# Reading the interface of a minibinder, mutation by mutation

The target was a nucleotidyltransferase domain-containing protein from a Candidatus Bathyarchaeota archaeon.

Target sequence: MNYDKVKYYRLSEKDKAEALQKLEGIFREEDKIRLAYVFGSFIRRNAFRDIDIAVYSTPSLTFKEFLELEAKIELELGFQVDLVQLQDLNPKLRLKILIEGKPIVIKSNELHSRLISQSASEIQDHEISKTHVRITMQK

Starting binder, 79 residues: QDEAFRRRVIEKPFRYADKVIAKLADEDDPELDDDEREQIIERAEEFVEIVFEYGGGSPRIARRAEAIKDKILALLRRR

Predicted starting complex, target first:
Amino acid sequence: MNYDKVKYYRLSEKDKAEALQKLEGIFREEDKIRLAYVFGSFIRRNAFRDIDIAVYSTPSLTFKEFLELEAKIELELGFQVDLVQLQDLNPKLRLKILIEGKPIVIKSNELHSRLISQSASEIQDHEISKTHVRITMQK
Amino acid sequence: QDEAFRRRVIEKPFRYADKVIAKLADEDDPELDDDEREQIIERAEEFVEIVFEYGGGSPRIARRAEAIKDKILALLRRR
């Protein structure tokens, strides 16, 4: 394990590609996982503390299943990971990951597109709700 | 093999709790919506159950988990 005291990993582009291939294999064996993306510092930098991974599952993973999957991935990869469920994120962050993240698996292009549209709709609805509350509270 | 997995799993709820505590303590963090608040409450409760399941019946670990749950809920109440 290539650790220092601050828990940074440093990988070449080749080693990153190998990690992504392993992740793809893991998620292809998980029937529930329909979409998966890496995001964050793993994409942008050669050094990172953990790999940020977002997944969409049907049905959604329970909290216990989510933590167990995270532990499984860490044992197979040898890196720390931060797993998030897209369903659990606020819509702004969810949308950012869907557009800017690097896909690991996209088992349905229709689902990918629908989730983008749904996230955009949720953002708009949230802004409308905030405006309505502010108007009411002014009185 | 199973023991390595169990040790890895027990670490995950505590790491999650640390992240939630840091998020709730950050005054610059965006305001939580109702769904986010409800999820944090539900997971704080599940956190204790998961730690009990994987903690080997240790009363010390169970008390630590309860204290962390109480801290999360107190921080959430202030938001």
């Amino acid at each position: 394990m290539n650790y220092d005291k601050v828990k940074y990993y440093r990988l070449s582009e080749k080693d990153k590609a190998e990690a992504l291939q392993k992740l793809e294999g893991i998620f292809r064996e998980e029937d529930k996982i329909r979409l998966a993306y890496v995001f964050g510092s793993f994409i942008r930098r050669n050094a990172f503390r953990d790999i940020d991974i977002a997944v969409y599952s049907t049905p959604s993973l329970t909290f216990k299943e989510f933590l167990e999957l995270e532990a499984k991935i860490e044992l197979e990869l040898g890196f720390q990971v931060d797993l998030v469920q897209l369903q659990d994120l606020n819509p702004k962050l969810r949308l950012k990951i869907l557009i800017e993240g690097k896909p690991i698996v996209i088992k349905s292009n229709e689902l990918h597109s629908r989730l983008i549209s749904q996230s955009a709709s949720e953002i708009q609805d949230h802004e409308i709700s905030k405006t309505h509350v502010r108007i009411t509270m002014q009185k | 093999q199973d023991e390595a997995f169990r040790r890895r799993v027990i670490e995950k709820p505590f790491r999650y709790a640390d992240k939630v505590i840091a998020k709730l303590a950050d005054e610059d963090d965006p305001e939580l919506d109702d769904d986010e608040r409800e999820q944090i409450i539900e997971r704080a409760e599940e956190f204790v159950e998961i730690v009990f399941e994987y903690g080997g019946g240790s009363p010390r670990i169970a008390r630590r988990a309860e204290a962390i749950k109480d801290k999360i809920l107190a921080l959430l109440r202030r938001r």

The site centred on a target helix bearing hydrophobic Phe63, Leu67, Ala71 and Leu75 among charged Lys64, Glu68, Glu70 and Glu74. It also included the target's acidic Asp50, Asp82 and Asp88. The binder met this surface with its first two helices.

All structures and binding changes here were computed by a model that assessed predicted interfaces; none was measured.

## 1. Leucine in place of Arg8

Arg8, in the binder's first helix, lay against target Ala71 and formed a salt bridge with target Glu74. The leucine variant was predicted to bind worse and was set aside. Leucine touched both residues and reached target Leu75, but in this background the added packing apparently did not repay the lost charge pair.

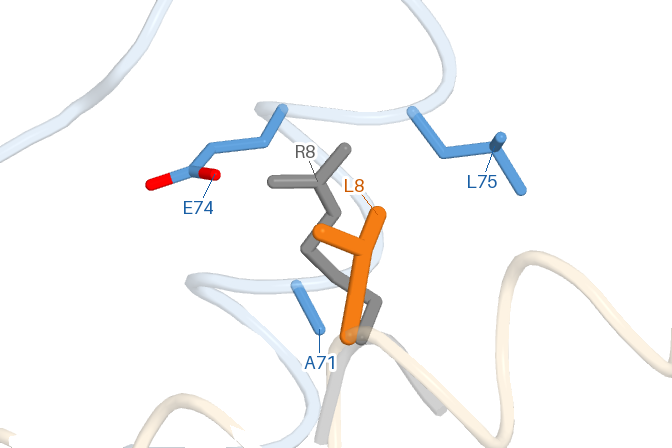
Leucine (orange) in place of Arg8 (gray), with target Ala71, Glu74 and Leu75 (blue). Throughout, dashed lines are the polar contacts of just the one model drawn; some don't hold up in repeat predictions, and the text doesn't count them.

## 2. Lysine in place of Arg43

Arg43, in the binder's second helix, rested on target Phe63 and paired with target Asp88. With lysine, the modelled interface deteriorated. The salt bridge disappeared, lysine only grazed Phe63, and the binder shifted. Charge alone seemed insufficient, perhaps because arginine's reach and flat guanidinium group mattered.

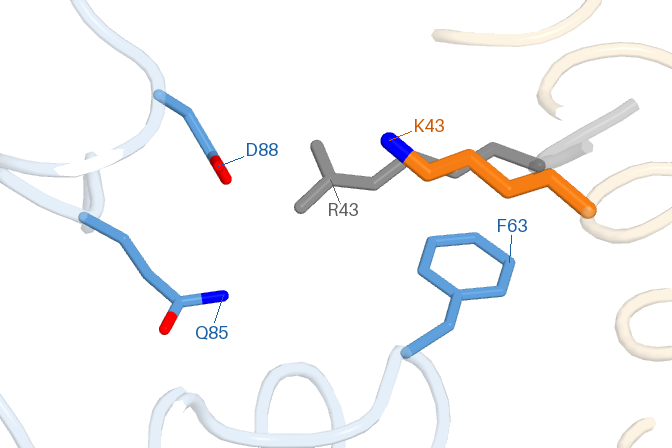
Lysine in place of Arg43, with target Phe63, Gln85 and Asp88.

## 3. Leucine in place of Arg43

The same arginine, with its contacts to target Phe63 and Asp88, gave way to a shorter, uncharged side chain. This was predicted to weaken binding greatly, and the starting design remained the running best. The binder could not be placed reliably, consistent with arginine serving as an anchor.

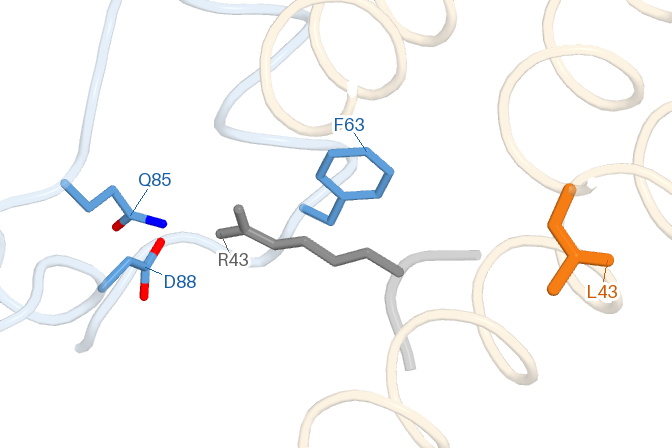
Leucine in place of Arg43, laid onto the earlier pose, with target Phe63, Gln85 and Asp88.

## 4. Lysine in place of Arg8

Binder Arg8 touched target Ala71 and paired with target Glu74. The lysine variant was predicted to bind more tightly and became the running best. Lysine kept both contacts, while binder Phe5 lost target Ala71 and binder Glu11 approached the like-charged Glu74. These changes did not explain the gain.

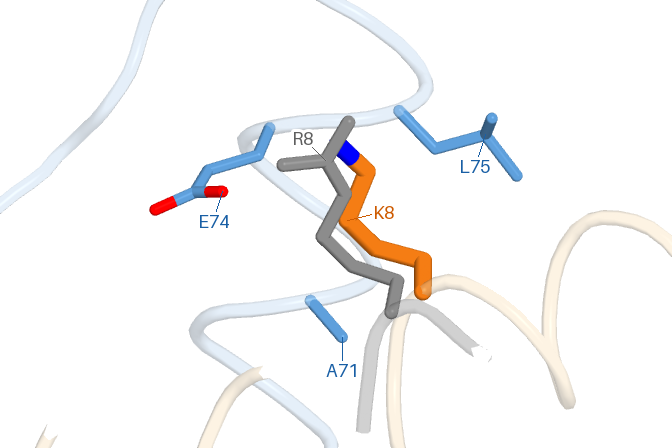
Lysine in place of Arg8, with target Ala71, Glu74 and Leu75.

## 5. Glycine in place of Pro13

Pro13 sat within the binder's first helix, against target Leu67. With glycine, the modelled interface improved greatly, and the mutation joined Lys8 in the running best.

Glycine scarcely met Leu67, but binder Ile50 now reached it, and binder Phe5 regained target Ala71. Binder Lys12 gained a hydrogen bond to the backbone of target Val81, while losing its Leu67 contact and its salt bridge to target Glu70. Proline distorts helices, so its removal may have let the binder settle more favorably.

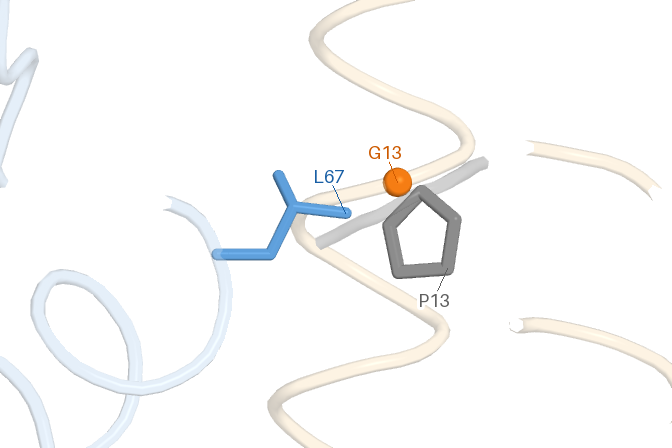
Glycine in place of Pro13, with target Leu67.

## 6. Leucine in place of Phe5

The ring of binder Phe5 covered target Glu68, Ala71 and Leu75. Leucine left predicted binding about the same and was not kept. It held Ala71 and Leu75, while binder Val9 reached target Leu67, suggesting that the ring was dispensable.

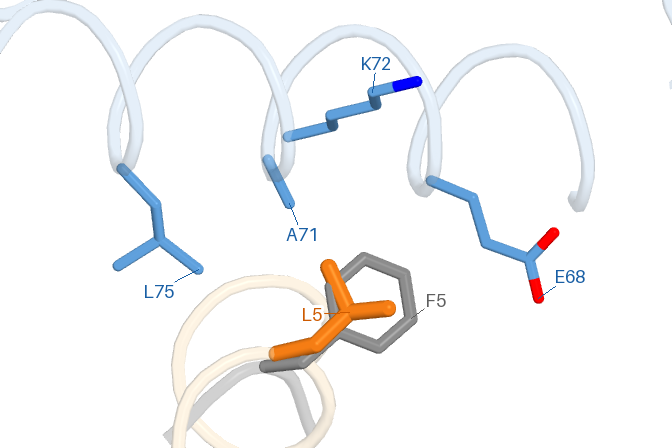
Leucine in place of Phe5, with target Glu68, Ala71, Lys72 and Leu75.

## 7. Histidine in place of Tyr16

Tyr16, in the binder's first helix, leaned on target Phe63. The variant was predicted to bind about as well, so tyrosine stayed. Histidine instead met target Phe66, Leu67 and Glu70, hydrogen-bonding to the last, in what seemed an even exchange.

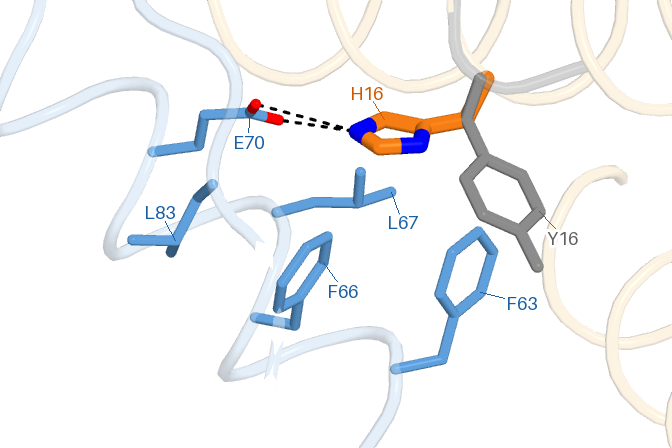
Histidine in place of Tyr16, with target Phe63, Phe66, Leu67, Glu70 and Leu83.

## 8. Histidine in place of Arg15

Binder Arg15 formed salt bridges with target Asp50 and Asp82. Predicted binding hardly changed, and the running best stood. Histidine made only a hydrogen bond to Asp82, so those bridges probably contributed less than their appearance suggested.

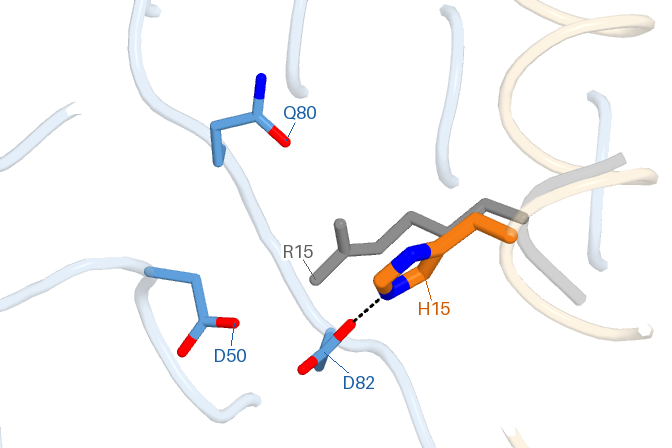
Histidine in place of Arg15, with target Asp50, Gln80 and Asp82.

## 9. Aspartate in place of Val9

Val9, in the binder's first helix, lay against target Glu68. The aspartate variant was predicted to bind far more weakly and was discarded. No dependable bound arrangement emerged. A carboxylate beside Glu68 would probably be repelled, and valine's nonpolar surface was also gone.

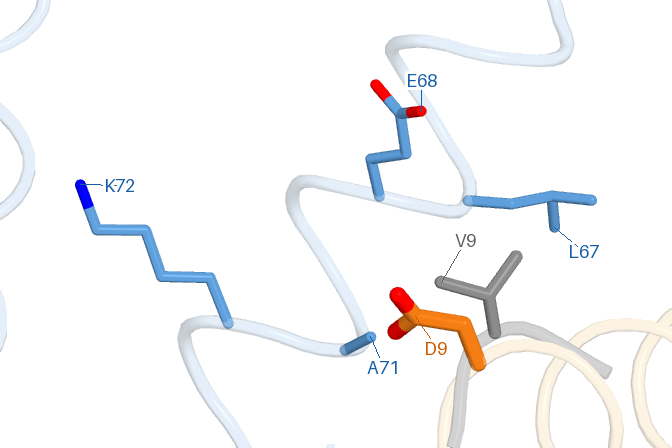
Aspartate in place of Val9, laid onto the earlier pose, with target Leu67, Glu68, Ala71 and Lys72.

## 10. Leucine in place of Glu46

Glu46, in the binder's second helix, touched target Phe63. The modelled interface neither improved nor deteriorated appreciably, and glutamate stayed. Leucine met the same ring, so greater hydrophobicity apparently added little here.

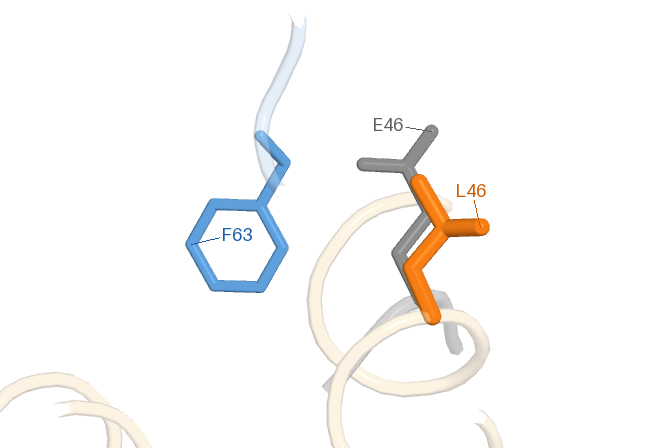
Leucine in place of Glu46, with target Phe63.

## 11. Aspartate in place of Lys8

Binder Lys8 stretched across target Ala71, Glu74 and Leu75, pairing with the glutamate. Reversing its charge was predicted to weaken binding sharply, and lysine was retained. Aspartate kept only the Ala71 packing and placed negative charge near Glu74, making repulsion a likely cause. Binder Arg15 also lost its bridge to target Asp82.

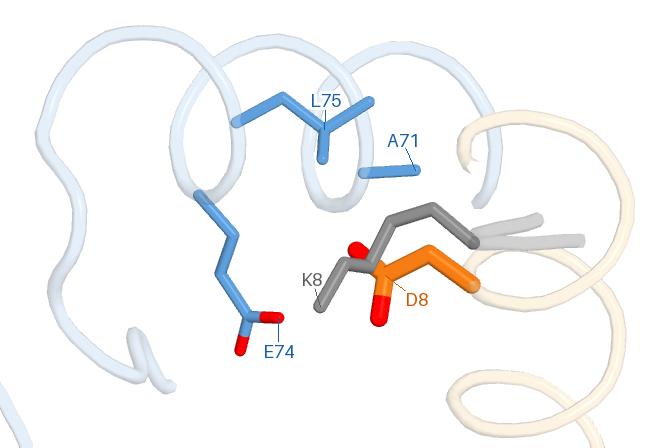
Aspartate in place of Lys8, with target Ala71, Glu74 and Leu75.

## 12. Alanine in place of Phe5

This mutation removed the binder ring that lay over target Glu68, Ala71 and Leu75. Predicted binding was essentially unchanged, as was the running best. Alanine merely brushed Leu75, implying that even a broad contact can contribute little.

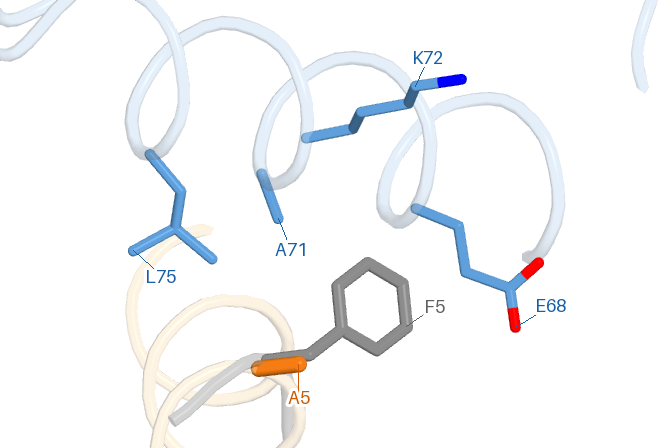
Alanine in place of Phe5, with target Glu68, Ala71, Lys72 and Leu75.

## 13. Threonine in place of Glu46

Binder Glu46 bordered target Phe63. The threonine variant was predicted to bind similarly and was not carried forward. Threonine preserved that contact, although binder Ile50 lost target Leu67. The position seemed to accept quite different side chains.

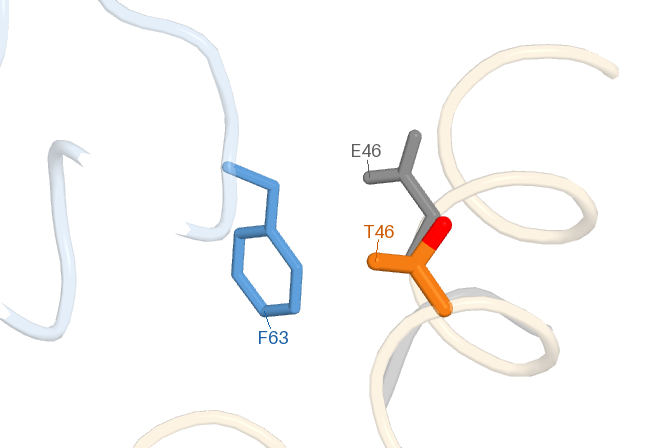
Threonine in place of Glu46, with target Phe63.

## 14. Leucine in place of Lys8

Binder Lys8 combined packing along target Ala71, Glu74 and Leu75 with a salt bridge. With leucine, the modelled interface held level, and lysine stayed. Leucine kept the packing without the bridge, while binder Phe5 lost Leu75. Leucine had fared worse than arginine in the starting design, so charge here may have mattered less once Gly13 was present.

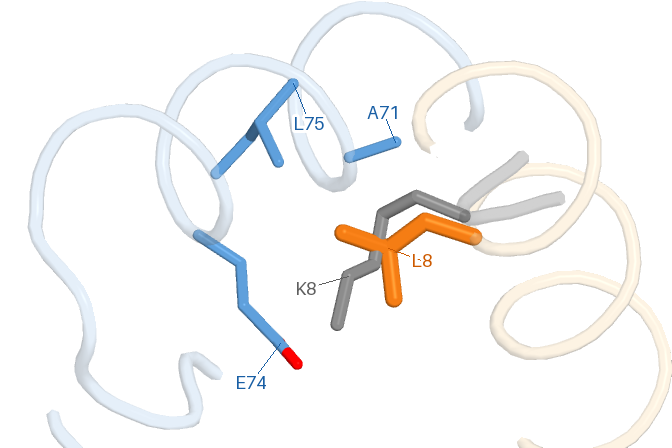
Leucine in place of Lys8, with target Ala71, Glu74 and Leu75.

## 15. Phenylalanine in place of Glu53

Glu53, in the binder's second helix, paired with target Lys64. The mutation had little effect on predicted binding and was not kept. Phenylalanine found no consistent partner on the target, suggesting that the salt bridge was expendable.

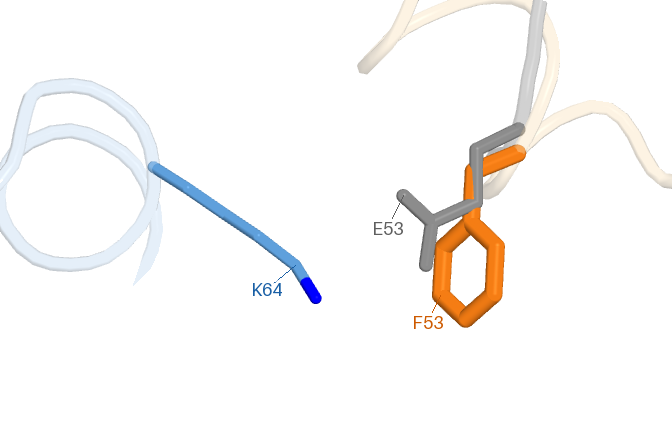
Phenylalanine in place of Glu53, with target Lys64.

## 16. Aspartate in place of Tyr54

Binder Tyr54 rested against target Lys64 and Glu68, hydrogen-bonding to the latter. The variant was predicted to bind about as tightly, leaving the running best in place. Aspartate formed a salt bridge with Lys64, which may have offset the loss of tyrosine's contacts and of binder Ile50's contact with target Leu67.

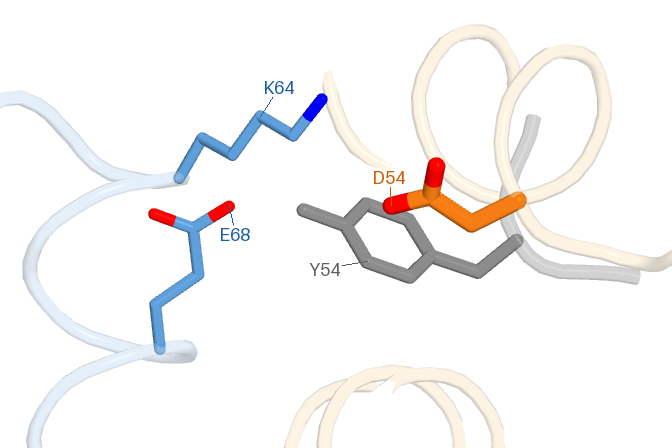
Aspartate in place of Tyr54, with target Lys64 and Glu68.

## 17. Isoleucine in place of Lys8

A branched side chain replaced the binder lysine that spanned target Ala71, Glu74 and Leu75. Predicted binding stayed much the same, and lysine remained. Isoleucine touched the same residues without a salt bridge, and binder Phe5 lost Leu75. As with leucine, nonpolar packing apparently sufficed in this background.

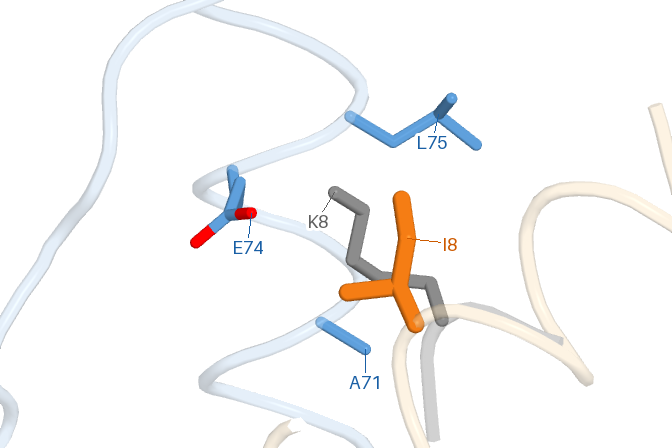
Isoleucine in place of Lys8, with target Ala71, Glu74 and Leu75.

## What this target wants from a binder

The best design overall carried lysine in place of Arg8 and glycine in place of Pro13, and was predicted to bind far better than the start.

Final sequence: QDEAFRRKVIEKGFRYADKVIAKLADEDDPELDDDEREQIIERAEEFVEIVFEYGGGSPRIARRAEAIKDKILALLRRR

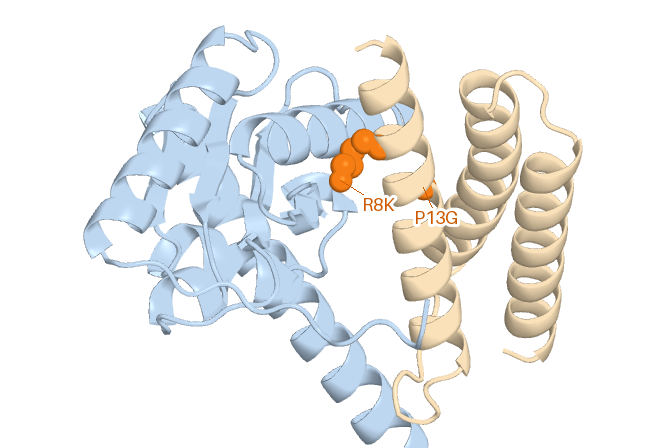
The final complex, with the target pale blue, the binder pale orange and the mutations to Lys8 and Gly13 as orange spheres.

The predictions favored arginine at binder position 43, against target Phe63 and Asp88, where neither lysine nor leucine could substitute. In the binder's first helix they favored glycine over proline at 13, though nothing else was tried there, and nonpolar valine over aspartate at 9. Position 8 suited lysine, with leucine or isoleucine comparable once Gly13 was present.

Binder positions 5, 15, 16, 46, 53 and 54 tolerated the individual mutations tried, with no clear predicted gain. The choices to avoid, according to the predictions, were giving up Arg43, keeping Pro13, and placing aspartate at binder position 8 or 9, opposite the target's Glu74 and Glu68.